# Fitting a two-helix minibinder to a YpoC-like protein

A phenylalanine stood out from one of the target's helices, an aromatic ring in a site otherwise rich in arginine and glutamate. The target was a YpoC-like domain-containing protein from Bacillus, and the sequence used may be only one domain of it.

Target sequence: MNLSKPWLEEDKYIPQLLQEWKSLEIEIKTLFANRQNDAVLLPMKQGIDLLIRFVFWSNKLPVVKLEEADIDGLLIKPVNFMERIQFLMLRPNLYPSFRQLTELFSEQEKQYSKYLAIEETKRKK

Starting binder, 66 residues: SLEVYKERQEEFEQLLRELEELMKELEKSGSPDSKKLLKKVRRYYRYMKELYEKEQEEFKELIKSQ

Computed backbone of the complex, before any changes:
């Protein structure tokens, strides 16, 4: 029985998630550079799943289906996340879709870092 | 390489053209659902156009460094 709740210990598991993304990003870049566009579909879906997990865990929430979640209510997310991820998921084997995925990851990293800095300031009061 | 860069640019341009055609179709419809989707497509189009321009700038900088 798995009793782990990584979204409650997100500061321990988000670094591991980002390492997994770095490896996956390199794989996808290589596949596109070798013109293996059909082969990117599975790793792109994996990257999308990692991004969704990163967003939910950043907010200390377990992953749920996007259509069931109050995405607009999340504090730590990329701008227009729901719309961007939905369009990305329609054509995940296009290079422009991969470029958007990398941008979304970068934005989420910035948002999460901003949150951590704000929380550190609050603890000092 | 130049060939890979050109293929990436062509994929961006094709996607942007497809989004432009979709926006034209949604504008003709005028239904409430079409208006909601049109707003979403317009925002996505802007994001993809920005990324397209970023690819061009990154390639120009790569060429300068050679």
């Amino acid at each position: 029985m798995n009793l782990s709740k990584p979204w409650l210990e997100e500061d321990k598991y988000i670094p591991q998630l980002l390492q997994e993304w770095k490896s996956l990003e390199i794989e996808i870049k290589t596949l596109f550079a070798n013109r293996q566009n059909d082969a990117v579909l599975l790793p792109m879906k994996q990257g999308i799943d990692l991004l969704i997990r990163f967003v939910f865990w950043s907010n200390k929430l377990p992953v749920v289906k996007l259509e069931e979640a109050d995405i607009d209510g999340l504090l730590i997310k990329p701008v227009n996340f729901m719309e961007r991820i939905q369009f990305l998921m329609l054509r995940p084997n296009l290079y422009p879709s991969f470029r958007q995925l990398t941008e979304l990851f970068s934005e989420q990293e910035k948002q999460y870092s901003k949150y951590l800095a704000i929380e550190e300031t609050k603890r000092k009061k | 390489s130049l060939e890979v860069y050109k293929e990436r640019q062509e994929e961006f341009e094709q996607l942007l053209r497809e989004l432009e055609e979709l926006m034209k179709e949604l504008e003709k419809s005028g239904s409430p659902d079409s208006k909601k989707l049109l707003k979403k497509v317009r925002r996505y189009y802007r994001y993809m156009k920005e990324l397209y321009e970023k690819e061009q700038e990154e390639f120009k900088e790569l060429i300068k460094s050679q």

That ring was the target's Phe87. In the starting model, the binder's second helix lay across it and reached the target's Glu83, Arg99 and Glu103. The first helix met the target's Tyr95 and Pro96, with salt bridges to Arg35 and Arg91.

All structures and changes in binding described here came from computation, not experiment. Each variant was built from and compared with the parent sequence, meaning the best design up to that point. Edits always refer to binder positions.

## F12R+E18M

F12R+E18M made predicted binding much weaker. Binder Phe12 had covered the target's Tyr95, Pro96 and Arg99, while binder Glu18 had paired with target Arg91. The variant could not be placed reliably, but burying a charge near an arginine and removing a salt bridge were both plausible costs.

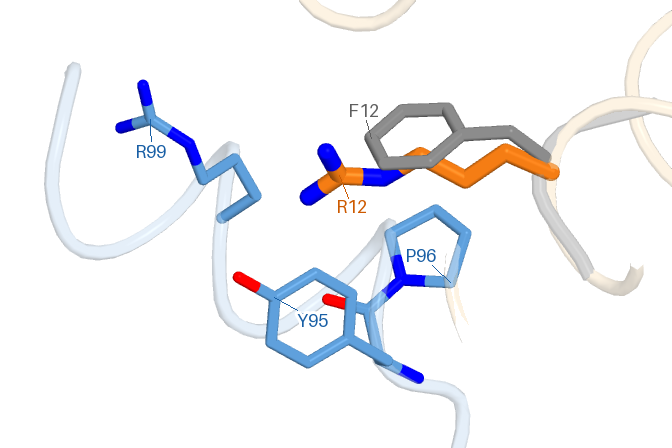
F12R laid onto the parent's pose beside target Tyr95, Pro96 and Arg99, with the old side chain gray, the new one orange and target residues blue. In every panel, a dashed line is a polar contact in that particular model; only those that persist from model to model count as bonds in the text.

## Y44F+L51F

Predicted binding was far weaker with Y44F+L51F. Without its hydroxyl, binder residue 44 kept target Phe87 but lost Arg84, and binder Lys40 and Val41 left Phe87. Binder Phe51 met the same target residues as the leucine had, so its extra bulk found no new partner.

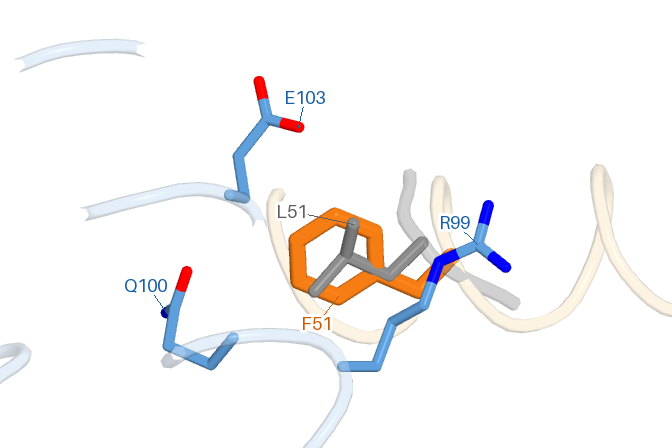
L51F beside target Arg99, Gln100 and Glu103.

## R8Q+Y44W

R8Q+Y44W gave stronger predicted binding and became the parent sequence. Binder Trp44 retained the tyrosine's contacts with target Arg84 and Phe87, and also reached Leu88 and Gln100. Binder Gln8 stayed against target Tyr95, and binder Val4 gained target Ala33. The broad indole ring probably filled the surface better, although shedding a positive charge at position 8 may also have helped.

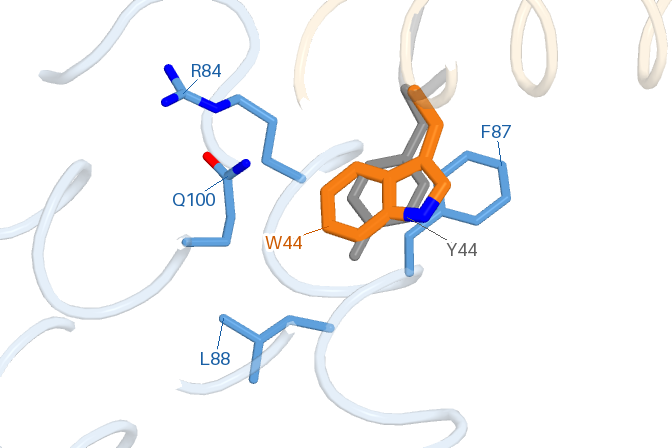
Y44W among target Arg84, Phe87, Leu88 and Gln100.

## W44L+L51Y

With W44L+L51Y, predicted binding became much weaker. Binder Leu44 reached only target Phe87, giving up the rest of the tryptophan's footprint. Binder Tyr51 hydrogen-bonded to target Arg99 but lost Gln100. The new bond evidently did not offset the lost packing.

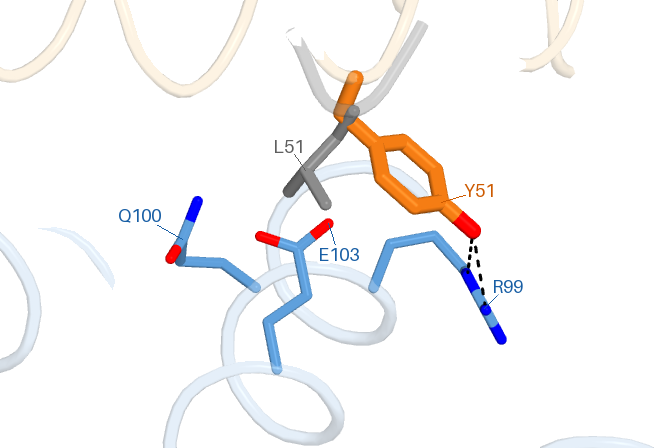
L51Y near target Arg99, Gln100 and Glu103.

## E3Q+W44Y

E3Q+W44Y weakened predicted binding. Binder residue 3 only grazed target Arg35 before and after, whereas binder Tyr44 retained Phe87 but lost the target's Arg84, Leu88 and Gln100. This pointed to ring size at position 44, though the simultaneous loss of charge could have contributed.

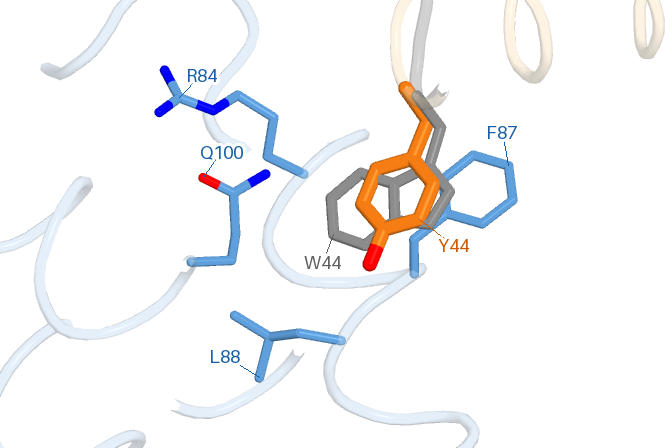
W44Y with target Arg84, Phe87, Leu88 and Gln100.

## Q9I+E55L

Predicted binding was stronger for Q9I+E55L, and both edits entered the parent sequence. Binder residue 9 had no lasting target contact in either form. Binder Leu55 gave up the glutamate's hydrogen bond to target Tyr95 and only brushed Tyr95 and Arg99. Binder Lys54 no longer sat close to target Arg99, which may have eased repulsion, but the contacts did not clearly explain the gain.

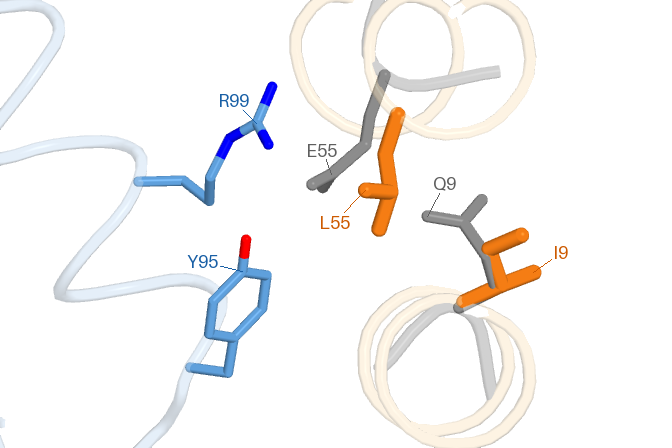
E55L and Q9I, with target Tyr95 and Arg99.

## E7D+V41H

E7D+V41H left predicted binding far weaker. Binder Asp7 preserved the salt bridge to target Arg35, and binder His41 still touched target Phe87, but binder Trp44 lost target Leu88. A larger, more polar residue at position 41 may have unsettled the neighboring packing.

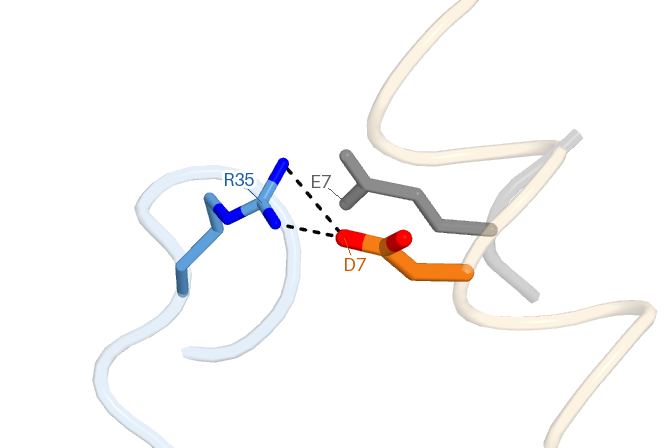
E7D beside target Arg35.

## E11Q+V41H

Much weaker predicted binding also followed E11Q+V41H. Binder Gln11 kept the glutamate's hydrogen bond to the backbone of target Tyr95 and its contact with Pro96. Binder His41 and Lys40 lost target Phe87, and Trp44 again lost target Leu88. The shared histidine was the likelier cause, though it was never tested alone.

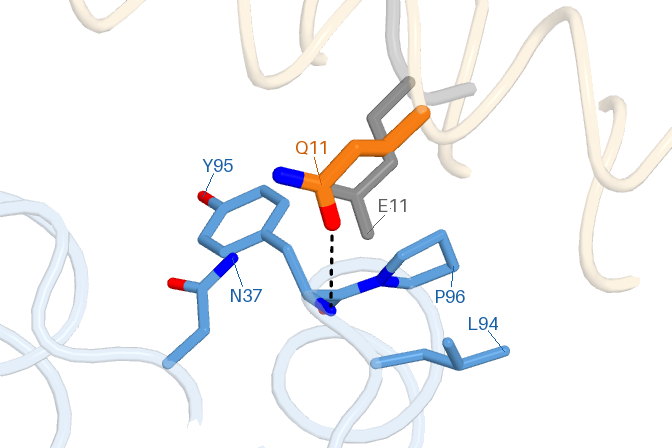
E11Q near target Asn37, Leu94, Tyr95 and Pro96.

## E7S+L55F

For E7S+L55F, predicted binding was much weaker. Binder Ser7, short and uncharged, lost the salt bridge to target Arg35. Binder Phe55 settled against target Tyr95 and Pro96, but binder Glu11 lost Pro96 and binder Lys40 left target Glu83 and Phe87. The added ring may have displaced existing contacts.

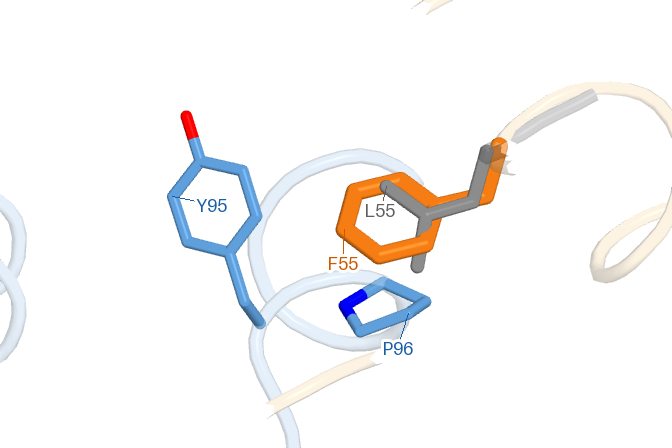
L55F beside target Tyr95 and Pro96, with the old binder laid onto the new pose.

## E7K+M48P

E7K+M48P sharply weakened predicted binding. Binder Lys7 replaced the salt bridge to target Arg35 with a glancing contact between like charges. Binder residue 48 traded target Pro96 for Phe87, and contacts shifted along both helices. Proline lacks the backbone NH needed for helical hydrogen bonding, so it probably strained the second helix.

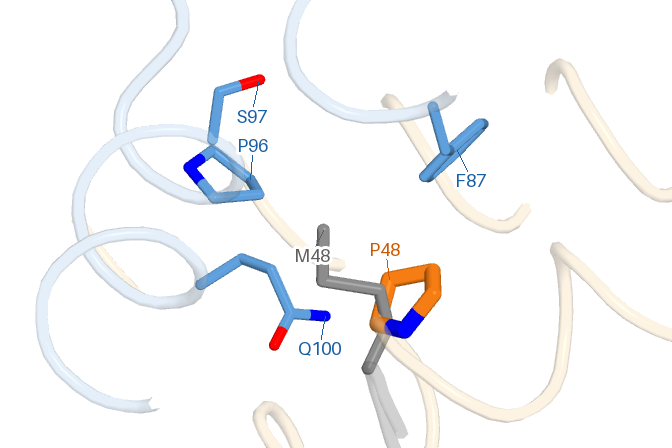
M48P among target Phe87, Pro96, Ser97 and Gln100.

## E18K+E58K

Predicted binding fell steeply with E18K+E58K. Binder Glu18 and Glu58 had formed salt bridges with target Arg91 and Arg99, respectively. Lys18 found no stable partner, and Lys58 placed positive charge beside Arg99. Both arginines appeared to prefer acidic neighbors.

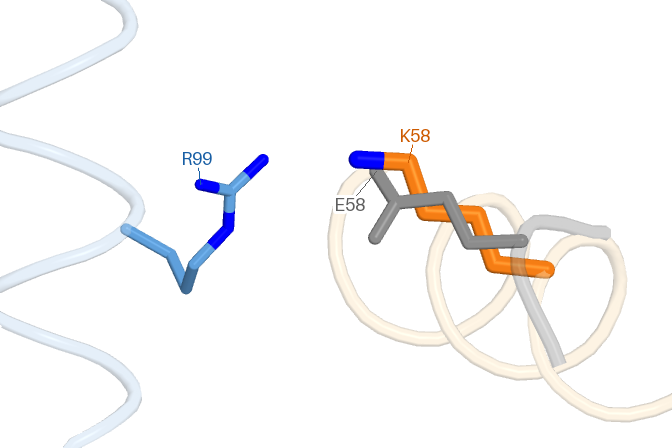
E58K beside target Arg99.

## E11D+L15V

E11D+L15V left predicted binding essentially unchanged, and the parent sequence was retained. Binder Asp11 lost the hydrogen bond to the backbone of target Tyr95 but gained a salt bridge with Arg35. Both shortened side chains still touched target Pro96, so the polar exchange may have been roughly even.

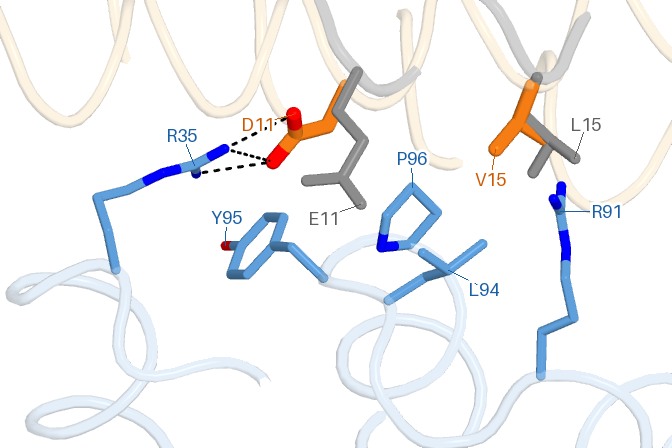
E11D and L15V near target Arg35, Arg91, Leu94, Tyr95 and Pro96.

## V41I+R43D

V41I+R43D produced weaker predicted binding. Binder Asp43 turned a salt bridge with target Glu83 into a meeting of negative charges. Binder Ile41 kept target Phe87, but Trp44 lost target Leu88, as it had with histidine at position 41. Repulsion and crowding could each have played a part.

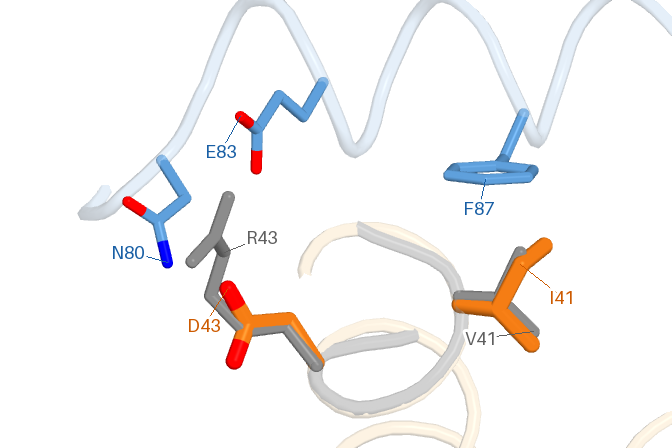
R43D and V41I near target Asn80, Glu83 and Phe87.

## F12V+K40V

With F12V+K40V, predicted binding was far weaker. Binder Val12 retained target Pro96 but fell short of Tyr95 and Arg99. Binder Val40 lost target Phe87 and only skimmed Glu83, while binder Trp44 lost target Arg84 and Leu88. Valine seemed too short to replace either a ring or lysine's long chain.

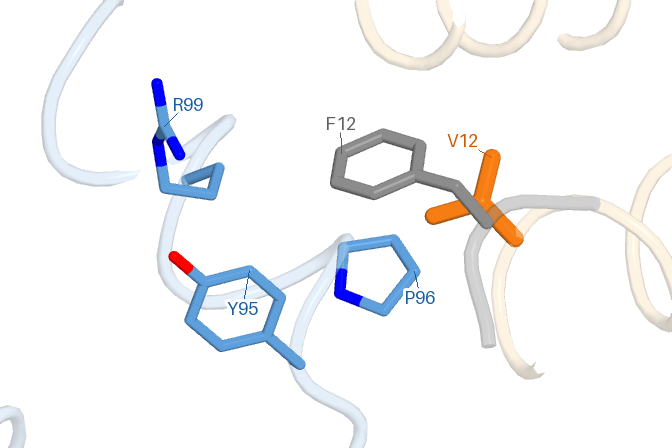
F12V beside target Tyr95, Pro96 and Arg99.

## E11F+R43Q

E11F+R43Q greatly weakened predicted binding. No dependable complex emerged, leaving the new contacts unknown. At binder position 11, phenylalanine could not accept the hydrogen bond from target Tyr95's backbone, and at position 43, neutral glutamine could not form the salt bridge with target Glu83.

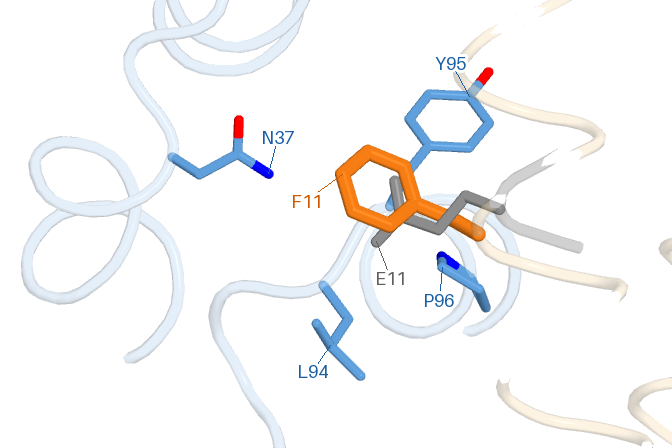
E11F near target Asn37, Leu94, Tyr95 and Pro96.

## E18S+Y47R

Predicted binding was weaker with E18S+Y47R. Binder Ser18 lost the salt bridge to target Arg91. Binder Arg47 gave up the tyrosine's hydrogen bond to target Asn80 and lay against the like-charged Arg84. Binder Lys40 and Val41 also left target Phe87, suggesting that the disturbance spread along the helix.

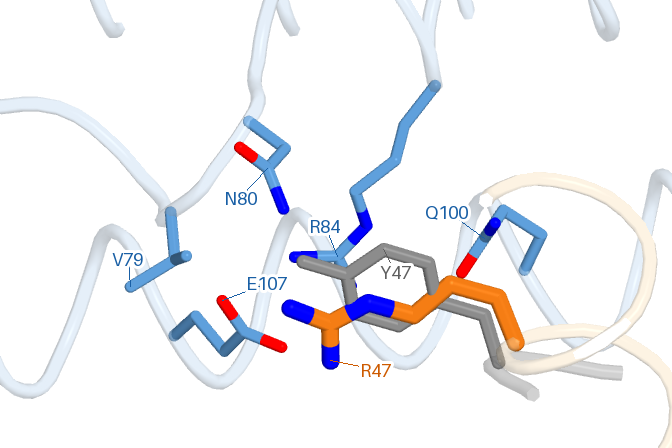
Y47R among target Val79, Asn80, Arg84, Gln100 and Glu107.

## E11R+R43N

E11R+R43N made predicted binding much weaker, and its placement was too uncertain to interpret. Binder Arg11 reversed the charge of a residue that had accepted a backbone hydrogen bond from target Tyr95. Binder Asn43 removed the positive charge facing target Glu83. Either change could have been responsible.

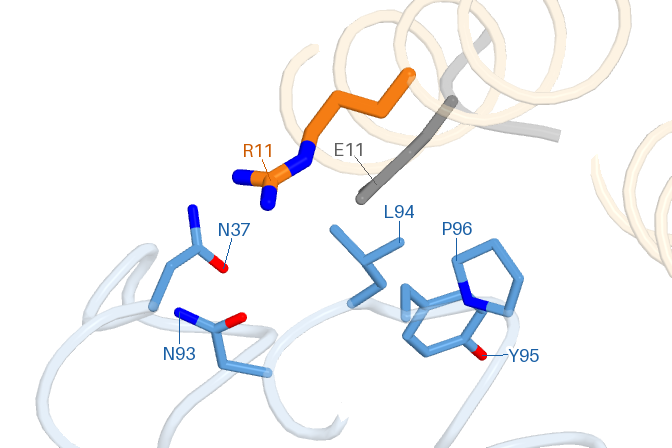
E11R near target Asn37, Asn93, Leu94, Tyr95 and Pro96.

## The resulting design

The best design carried R8Q+Q9I+Y44W+E55L. Its predicted binding was much stronger than that of the starting binder, and its interface was modelled with confidence.

Final sequence: SLEVYKEQIEEFEQLLRELEELMKELEKSGSPDSKKLLKKVRRWYRYMKELYEKLQEEFKELIKSQ

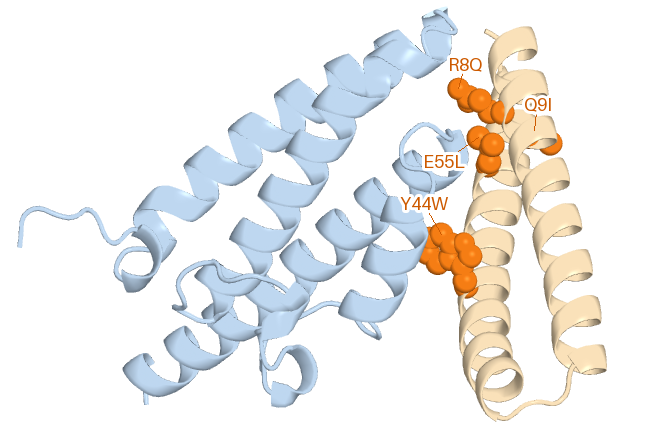
The final complex, with the target pale blue, the binder pale orange and side chains that differ from the start shown as orange spheres.

## What this target wanted from a binder

Because edits came in pairs, preferences at single positions remained inferences. The predictions favored broad packing around target Phe87, with tryptophan at binder position 44, a compact valine at 41 and a long lysine at 40. Around target Tyr95 and Pro96, they favored phenylalanine at binder position 12, with nonpolar side chains at 15 and 48. Binder Gln8 and Tyr47 supplied hydrogen bonds to target Tyr95 and Asn80, and leucine suited binder positions 51 and 55.

The predictions also favored matched charges: acids at binder positions 7, 18 and 58 facing target Arg35, Arg91 and Arg99, and arginine at 43 facing target Glu83. Binder position 11 accepted either glutamate or aspartate, and binder Lys54 paired with target Glu103.

They argued against reversing those charges, shrinking binder residues 12 or 44, enlarging 41, and putting proline within the helix. Aromatic rings at 51 or 55 appeared only in variants with weaker predicted binding, where new contacts came alongside losses around target Phe87.